Stepwise mutation of a minibinder against a clostridial ECF sigma factor

The starting design was an 82-residue minibinder that presented three strands and its second helix to a largely helical target, an ECF-subfamily RNA polymerase sigma-70 factor from Clostridia. All structures and effects described here were computed, with outcomes judged at the predicted interface, and none was measured.

Target sequence: MPQEIQESSRSVIERLMEQYGSSLLRMCALYLKDADLAQDAVQETFIRAYRHLDNYRGESSEKTWLTAIAMNVSRDMLRTAWFRHQSRSTDIDVLPEQPADFEFPDNTVLTEVMHLPAKYREVILLRYYEGLKLKEVASALGLSDGRVRSRLNKANELLRDRLKEWYYNEEQ

Starting binder sequence: MSLEELKEEIIKELEKEGYTAFSFFIFEKGNEILIHLFAARNDDDTGEKILLENFYYLSKNGEFKLISKKEAKKVFRELEKQ

Predicted starting complex, target first:
């Protein structure tokens, strides 16, 4: 049984990495604003998923479950990275290079998401970019449905205000 | 049509094309609504490659249509002048 459990667990994690790795990497990169931390966050996510696979009983989708782990990892790393990088005034200006698998000709909304405070950035990324339903966002972040809805509304207001400047810019 | 009904119509149409995630930015004045939509879809059969796109819609007089980025900027500036 132990060897069969390891092989089954390893096979499941390999499938999850193939299926969700790139999406989680992009989410983590947008949240952390640091390509190296995002790589580390995704690696730690799958390490934790492997350790806890026996505890996962399908009570949420695999995507929601992995996303919750990734957000917990990323929030821990953001707190630590903020402490180590407190003197860097340009961390937000030092964005990772776009991964080669990104094909978008207009990057304006992503740029503005990067300027949001973390609590708004995370709900935008989970709801709109990862496509989680409100209940799934709430579960992943440990918030009520009402709190998620309130934060999404505020985040949209902030993004909308930032996009106004883009609309006035004639170079685009 | 209500704003929520309009958003659901747009989502329904884009879901037929494989888009799965949507962020709406709404600018409205009077009976005109400018919709800036940021959407994502998987670009291949494996689901690994993601396309992120911006769509711009103008709704007025009960109808909506896809418009270009350049037209969306023009419409926005005209809405803000009202």
């Amino acid at each position: 049984m132990p060897q069969e459990i390891q092989e089954s667990s390893r096979s499941v994690i390999e499938r999850l990495m193939e299926q969700y790795g790139s999406s989680l990497l992009r989410m983590c990169a947008l949240y952390l604003k640091d390509a190296d931390l995002a790589q580390d966050a995704v690696q730690e996510t799958f390490i934790r998923a492997y350790r806890h696979l026996d505890n996962y009983r399908g009570e949420s989708s695999e995507k929601t479950w992995l996303t919750a782990i990734a957000m917990n990892v990323s929030r821990d790393m953001l707190r630590t990275a903020w402490f180590r990088h407190q003197s860097r005034s340009t961390d937000i200006d030092v964005l990772p290079e776009q991964p080669a698998d990104f094909e978008f000709p207009d990057n304006t909304v992503l740029t503005e998401v990067m300027h949001l405070p973390a609590k708004y950035r995370e709900v935008i990324l989970l709801r709109y970019y990862e496509g989680l339903k409100l209940k799934e966002v709430a579960s992943a972040l440990g918030l009520s449905d009402g709190r998620v809805r309130s934060r999404l509304n505020k985040a949209n207001e902030l993004l909308r205000d930032r996009l106004k400047e883009w609309y006035y810019n004639e170079e685009q | 049509m209500s704003l929520e009904e309009l958003k659901e119509e747009i989502i329904k149409e884009l879901e037929k094309e494989g888009y799965t995630a949507f962020s709406f930015f709404i600018f409205e004045k009077g009976n005109e609504i400018l919709i800036h939509l940021f959407a994502a879809r998987n670009d291949d059969d494996t689901g690994e490659k993601i396309l992120l796109e911006n769509f711009y819609y103008l709704s007025k007089n009960g109808e909506f249509k896809l418009i270009s980025k350049k037209e969306a900027k023009k419409v926005f500036r005209e809405l803000e002048k009202q």

The binder's first strand ran past target Tyr128, Leu159, Arg160 and Leu163, and its second met target Val109 and Tyr167. The third reached target Leu110 and Tyr129, while the second helix covered target Trp166, Tyr167 and Tyr168.

The first step was Ala72→Leu, in the binder's second helix. In its presence, predicted binding appeared diminished. The alanine had only grazed target Tyr167, and the leucine variant could not be placed reliably. The larger side chain may have lacked room, and it was dropped.

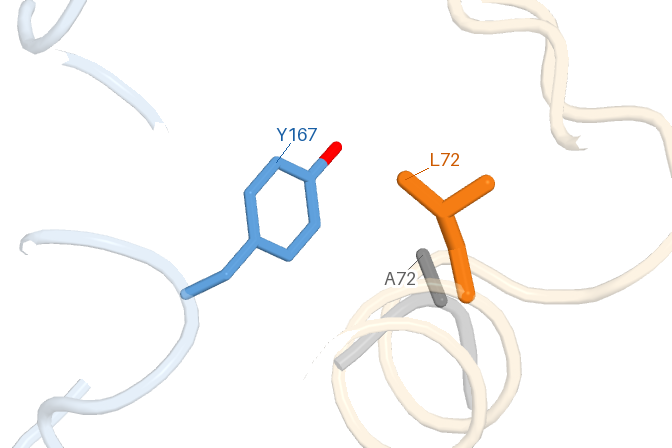
Ala72→Leu near target Tyr167, overlaid on the earlier pose, with the old side chain gray, the new one orange and target residues blue. Each close-up shows one of several predicted models, with close polar atoms joined by dashes; the text counts only contacts that most of the models share.

The next step combined Phe38→Ser, Leu52→Ser and Glu80→Phe, and the computed verdict was a loss. Binder Phe38, on the second strand, had rested against target Val109, and binder Leu52, on the third, against target Leu110 and Tyr129. Binder Glu80 had merely brushed target Tyr168. No dependable complex emerged. Small polar serines would plausibly leave the greasy patch uncovered, although no mutation was isolated, and none was kept.

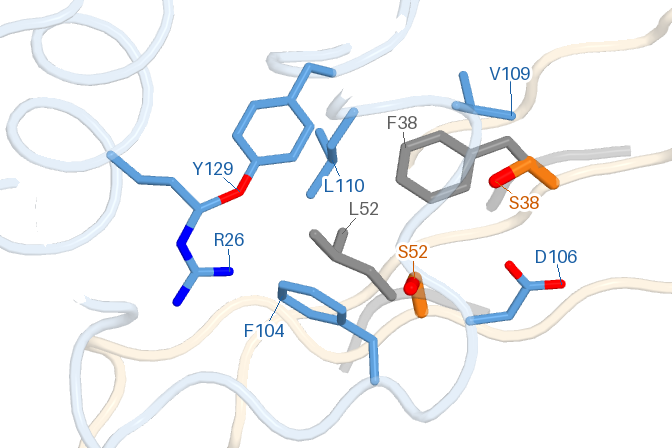
Leu52→Ser and Phe38→Ser, overlaid on the earlier pose, near target Val109, Leu110 and Tyr129.

According to the prediction, Ala21→Val, on the first strand, made the binder no better or worse at holding the target. Valine lacked the alanine's contact with target Tyr128, but the pose shifted and binder Phe22 met that ring instead. The changes apparently balanced, and the starting design remained the running best.

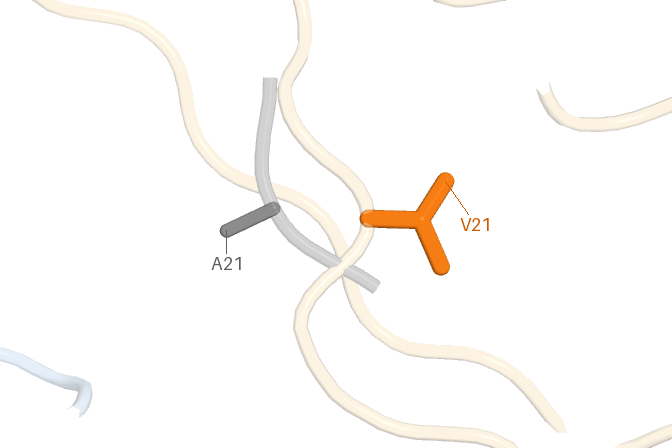
Ala21→Val with the old binder overlaid on the new pose, and no target residue close enough to draw.

With Phe38→Leu included, the binder was expected to underperform the running best. Where the phenylalanine had lain against target Val109, leucine yielded no trustworthy placement and was discarded. Since leucine is also hydrophobic, the size or flat shape of the ring probably mattered.

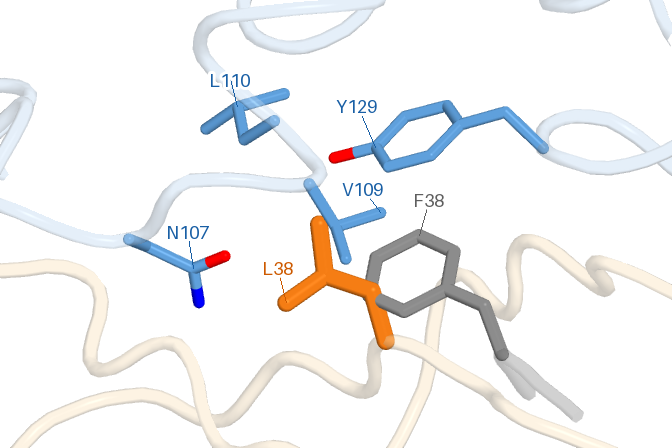
Phe38→Leu near target Asn107, Val109, Leu110 and Tyr129.

When Phe25→Ile was put into the first strand, predicted affinity rose. The phenylalanine had touched target Leu159 and Leu163. Isoleucine kept the latter and met target Arg160, while binder Phe38 took over Leu159. A smaller, branched side chain, well suited to a strand, may have let the sheet settle against this helix. This variant became the running best.

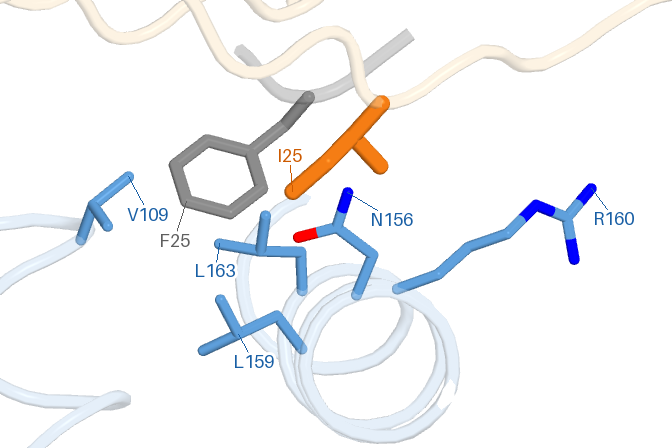
Phe25→Ile near target Leu159, Arg160 and Leu163.

In the presence of Lys49→Arg, on the third strand, modelled binding appeared unaffected. The lysine had no consistent partner in the running best, and arginine only skimmed target Tyr128, Tyr129 and Gly131. Elsewhere, new packing came with lost hydrogen bonds. The mutation was not retained at this step.

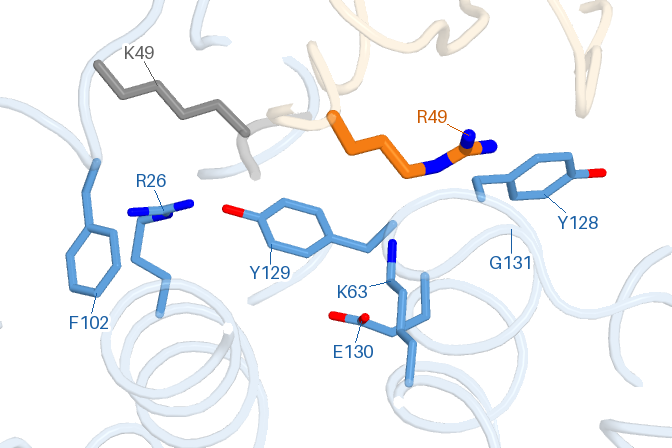
Lys49→Arg near target Tyr128, Tyr129, Glu130 and Gly131.

For Phe22→Met, Lys69→Gln and Lys73→Leu together, the computed verdict was a large loss. The backbone of binder Phe22 had hydrogen-bonded to target Tyr128. Both lysines, in the second helix, had leaned on target Trp166, with Lys69 forming a salt bridge to target Asp106 and Lys73 bonding to the target backbone at Trp166 and Asn169. The variant had no reliable pose and was dropped. Removing these charged tips is a plausible cause, though the mutations were not separated.

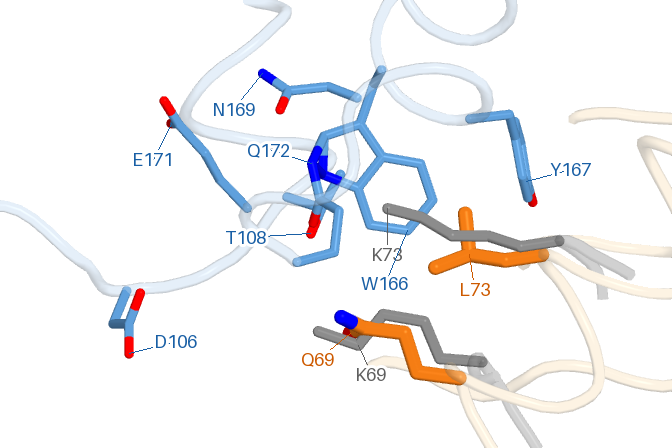
Lys73→Leu and Lys69→Gln near target Asp106, Trp166, Tyr167 and Asn169.

According to the prediction, Phe24→Tyr made the binder much worse at holding the target. This first-strand phenylalanine had scarcely reached target Asn156, yet adding a hydroxyl left the placement uncertain. The contacts did not explain the result, and phenylalanine stayed.

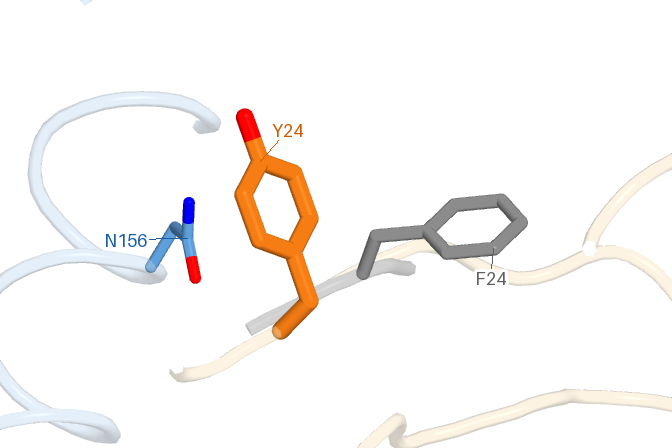
Phe24→Tyr near target Asn156.

With Leu52→Glu included, the binder was expected to fall far short of the running best. The leucine had lain against target Tyr129, and the glutamate variant gave no convincing complex. Burying a charge at a hydrophobic patch is costly, which may explain this outcome and is consistent with the earlier serine variant. Leucine was retained.

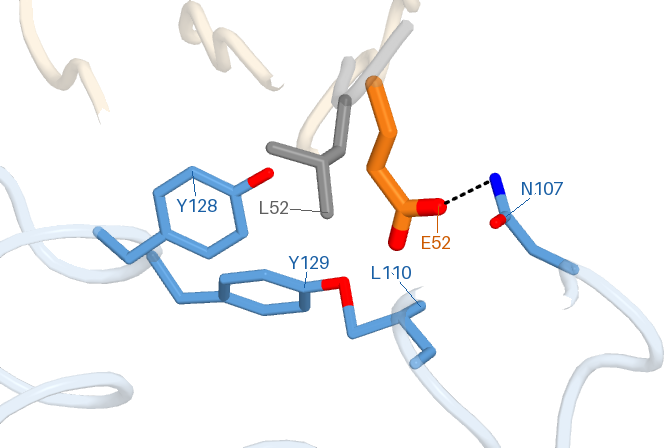
Leu52→Glu near target Leu110, Tyr128 and Tyr129.

When Ala40→Thr was put into the second strand, predicted affinity rose sharply. Alanine had simply touched target Tyr128, whereas threonine hydrogen-bonded to the backbone of target Tyr128 and Tyr129 and nestled against the latter. The pose shifted, bringing binder His36 against target Thr108 and Trp166, while binder Phe22 and Ser23 lost hydrogen bonds. The new hydroxyl probably anchored the sheet in a better position. The mutation was carried forward.

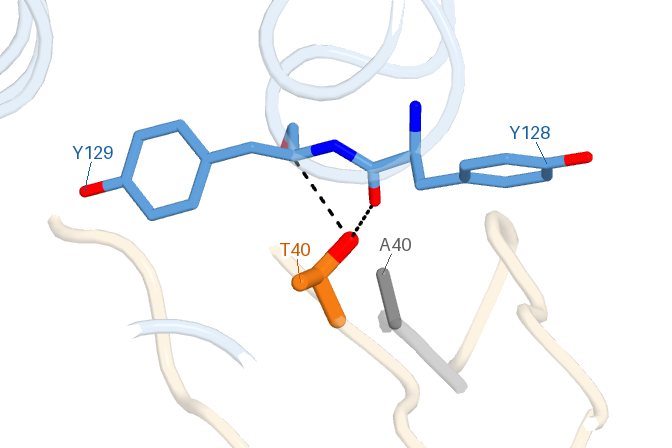
Ala40→Thr near target Tyr128 and Tyr129.

In the presence of Ala21→Ser, predicted binding appeared unchanged. Serine replaced the alanine's nonpolar contact with target Tyr128 by a hydrogen bond to that residue's backbone, while binder His36 lost touch with target Leu163. The exchange seemed even, and the running best stood.

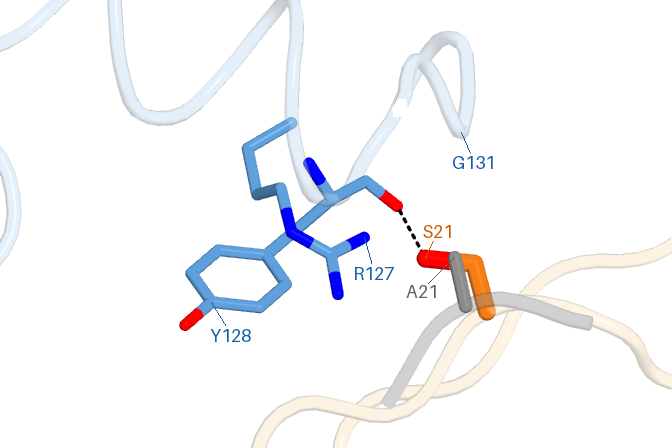
Ala21→Ser near target Arg127, Tyr128 and Gly131.

For the combination of Ala21→Ser, Ser23→Leu and Lys49→Arg, the computed verdict was a gain. Binder Ser21 bonded to the backbone of target Arg127 and Tyr128, and binder Leu23 offered that tyrosine more hydrophobic surface than serine had. Binder Arg49 kept the backbone bond to target Tyr129 that lysine made in this pose, but lacked its salt bridge to target Glu130. The serine and arginine had each been neutral alone, which hints at the leucine, but it was never isolated. All three entered the running best.

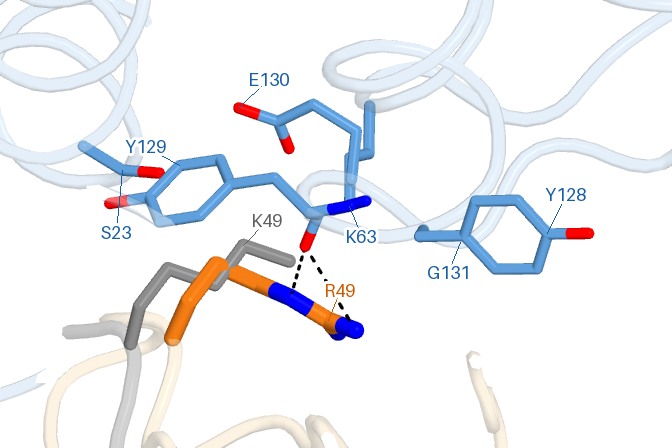
Lys49→Arg near target Lys63, Tyr129 and Glu130.

According to the prediction, Leu23→Tyr, Glu48→Arg and Lys70→Ile together made the binder far worse at holding the target. Binder Tyr23 reached beyond target Tyr128 to Ile124, Asn156 and Leu159, but its neighbors Ser21 and Phe24 lost hydrogen bonds. On the third strand, binder Arg48 gave up the glutamate's salt bridge to target Arg26. Binder position 70 made no lasting contact either way. Crowding or the charge reversal could have been responsible, and the set was rejected.

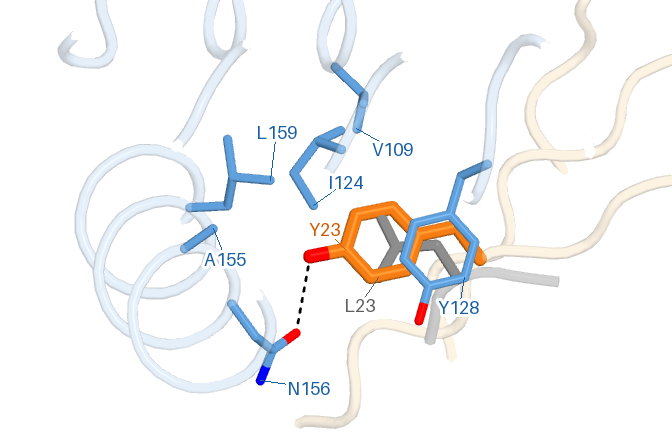
Leu23→Tyr near target Ile124, Tyr128, Asn156 and Leu159.

With Ile25→Leu, Leu34→Phe and Asn42→Leu included, the binder was expected to track the running best closely. Binder Leu25 kept the isoleucine's partners and added target Val109 and Asn156. On the second strand, Phe34 met target Tyr167 as leucine had, and Leu42 lost a faint contact with target Lys63. Binder Ile26 lost its backbone bond to target Arg160, perhaps offsetting the extra packing. None was adopted.

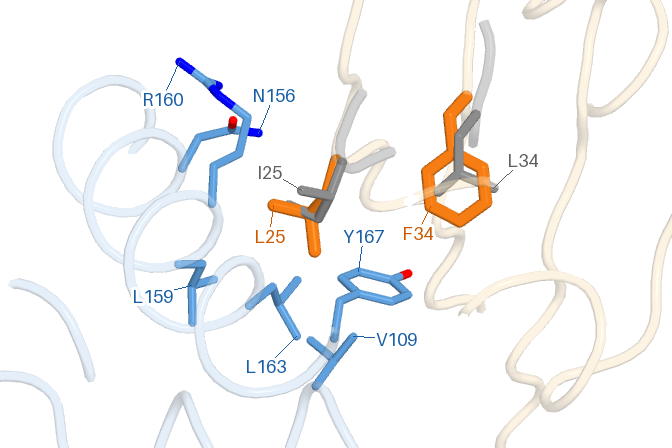
Ile25→Leu and Leu34→Phe near target Val109, Leu159, Leu163 and Tyr167.

When Phe22→Met, Leu23→Tyr and Phe24→Tyr were put into the first strand, predicted affinity fell. Binder Met22, like the phenylalanine, hardly met target Tyr128. Binder Tyr23 again spread to target Asn156 and Leu159, while binder Ile25 lost Leu159 and position 24 lost its backbone bond to Asn156. The bulky ring at 23 may have displaced its neighbors, but tyrosine at 24 had also been unfavorable alone. The running best was kept.

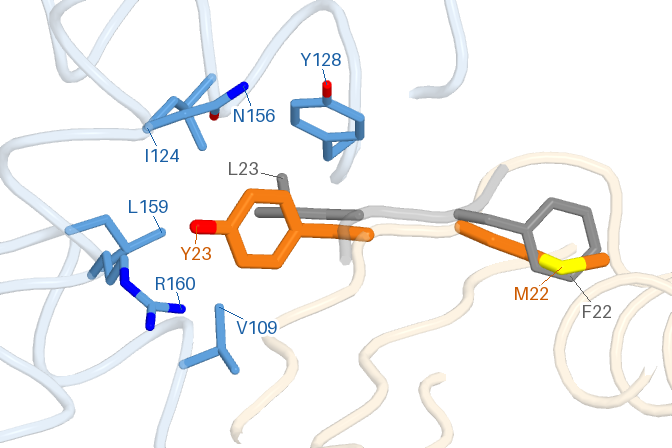
Leu23→Tyr and Phe22→Met near target Tyr128, Asn156 and Leu159.

In the presence of Phe27→Leu, Ala72→Pro and Arg77→Leu, predicted binding appeared greatly diminished. Binder Phe27, on the first strand, had spanned target Arg160, Lys164 and Tyr167. In the second helix, Ala72 had sat just beside target Tyr167, and Arg77 had bonded to the target backbone at Tyr167 and Asn169. No credible pose remained, and the set was discarded. A smaller side chain, a helix-breaking proline and the loss of a hydrogen-bond donor could each have contributed.

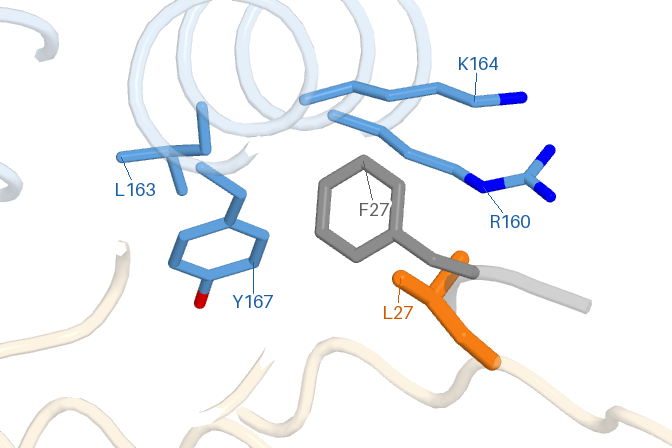
Phe27→Leu near target Arg160, Leu163, Lys164 and Tyr167.

The best design overall carried Ala21→Ser, Ser23→Leu, Phe25→Ile, Ala40→Thr and Lys49→Arg. It was predicted to bind far better than the starting design, with a confidently modelled interface.

Final binder sequence: MSLEELKEEIIKELEKEGYTSFLFIIFEKGNEILIHLFATRNDDDTGERILLENFYYLSKNGEFKLISKKEAKKVFRELEKQ

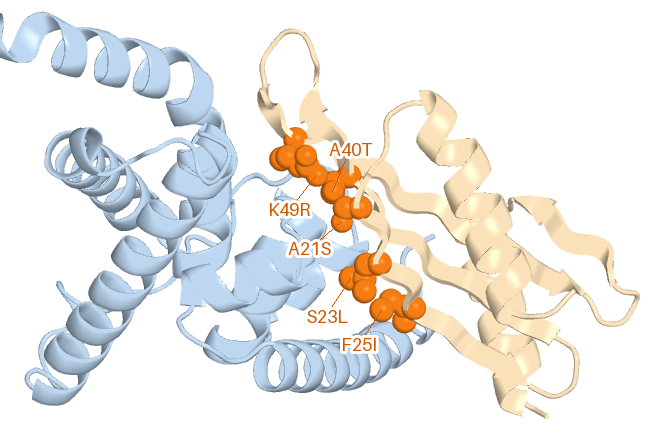
The final complex, with the target pale blue, the binder pale orange and side chains differing from the start shown as orange spheres.

The predictions favored a binder that paired hydrophobic cover with hydrogen bonds to the target backbone. Around target Tyr128 and Tyr129, this meant above all threonine at binder position 40, accompanied by leucine at 23 and phenylalanine at 38. The target helix bearing Leu159, Arg160 and Leu163 suited an aliphatic residue at binder position 25. Target Trp166 to Tyr168 were covered by binder Phe27, His36 and Phe76, with the long, basic Lys73 and Arg77 bonding to the backbone, and binder Glu48 complemented target Arg26, although these were not tested singly.

The predictions disfavored leucine at binder positions 38 and 72, tyrosine at 24 and, in the earlier pose, glutamate at 52. Tyrosine at 23 appeared only in unfavorable combinations despite touching more of the target, so added contacts alone were a poor guide to predicted binding.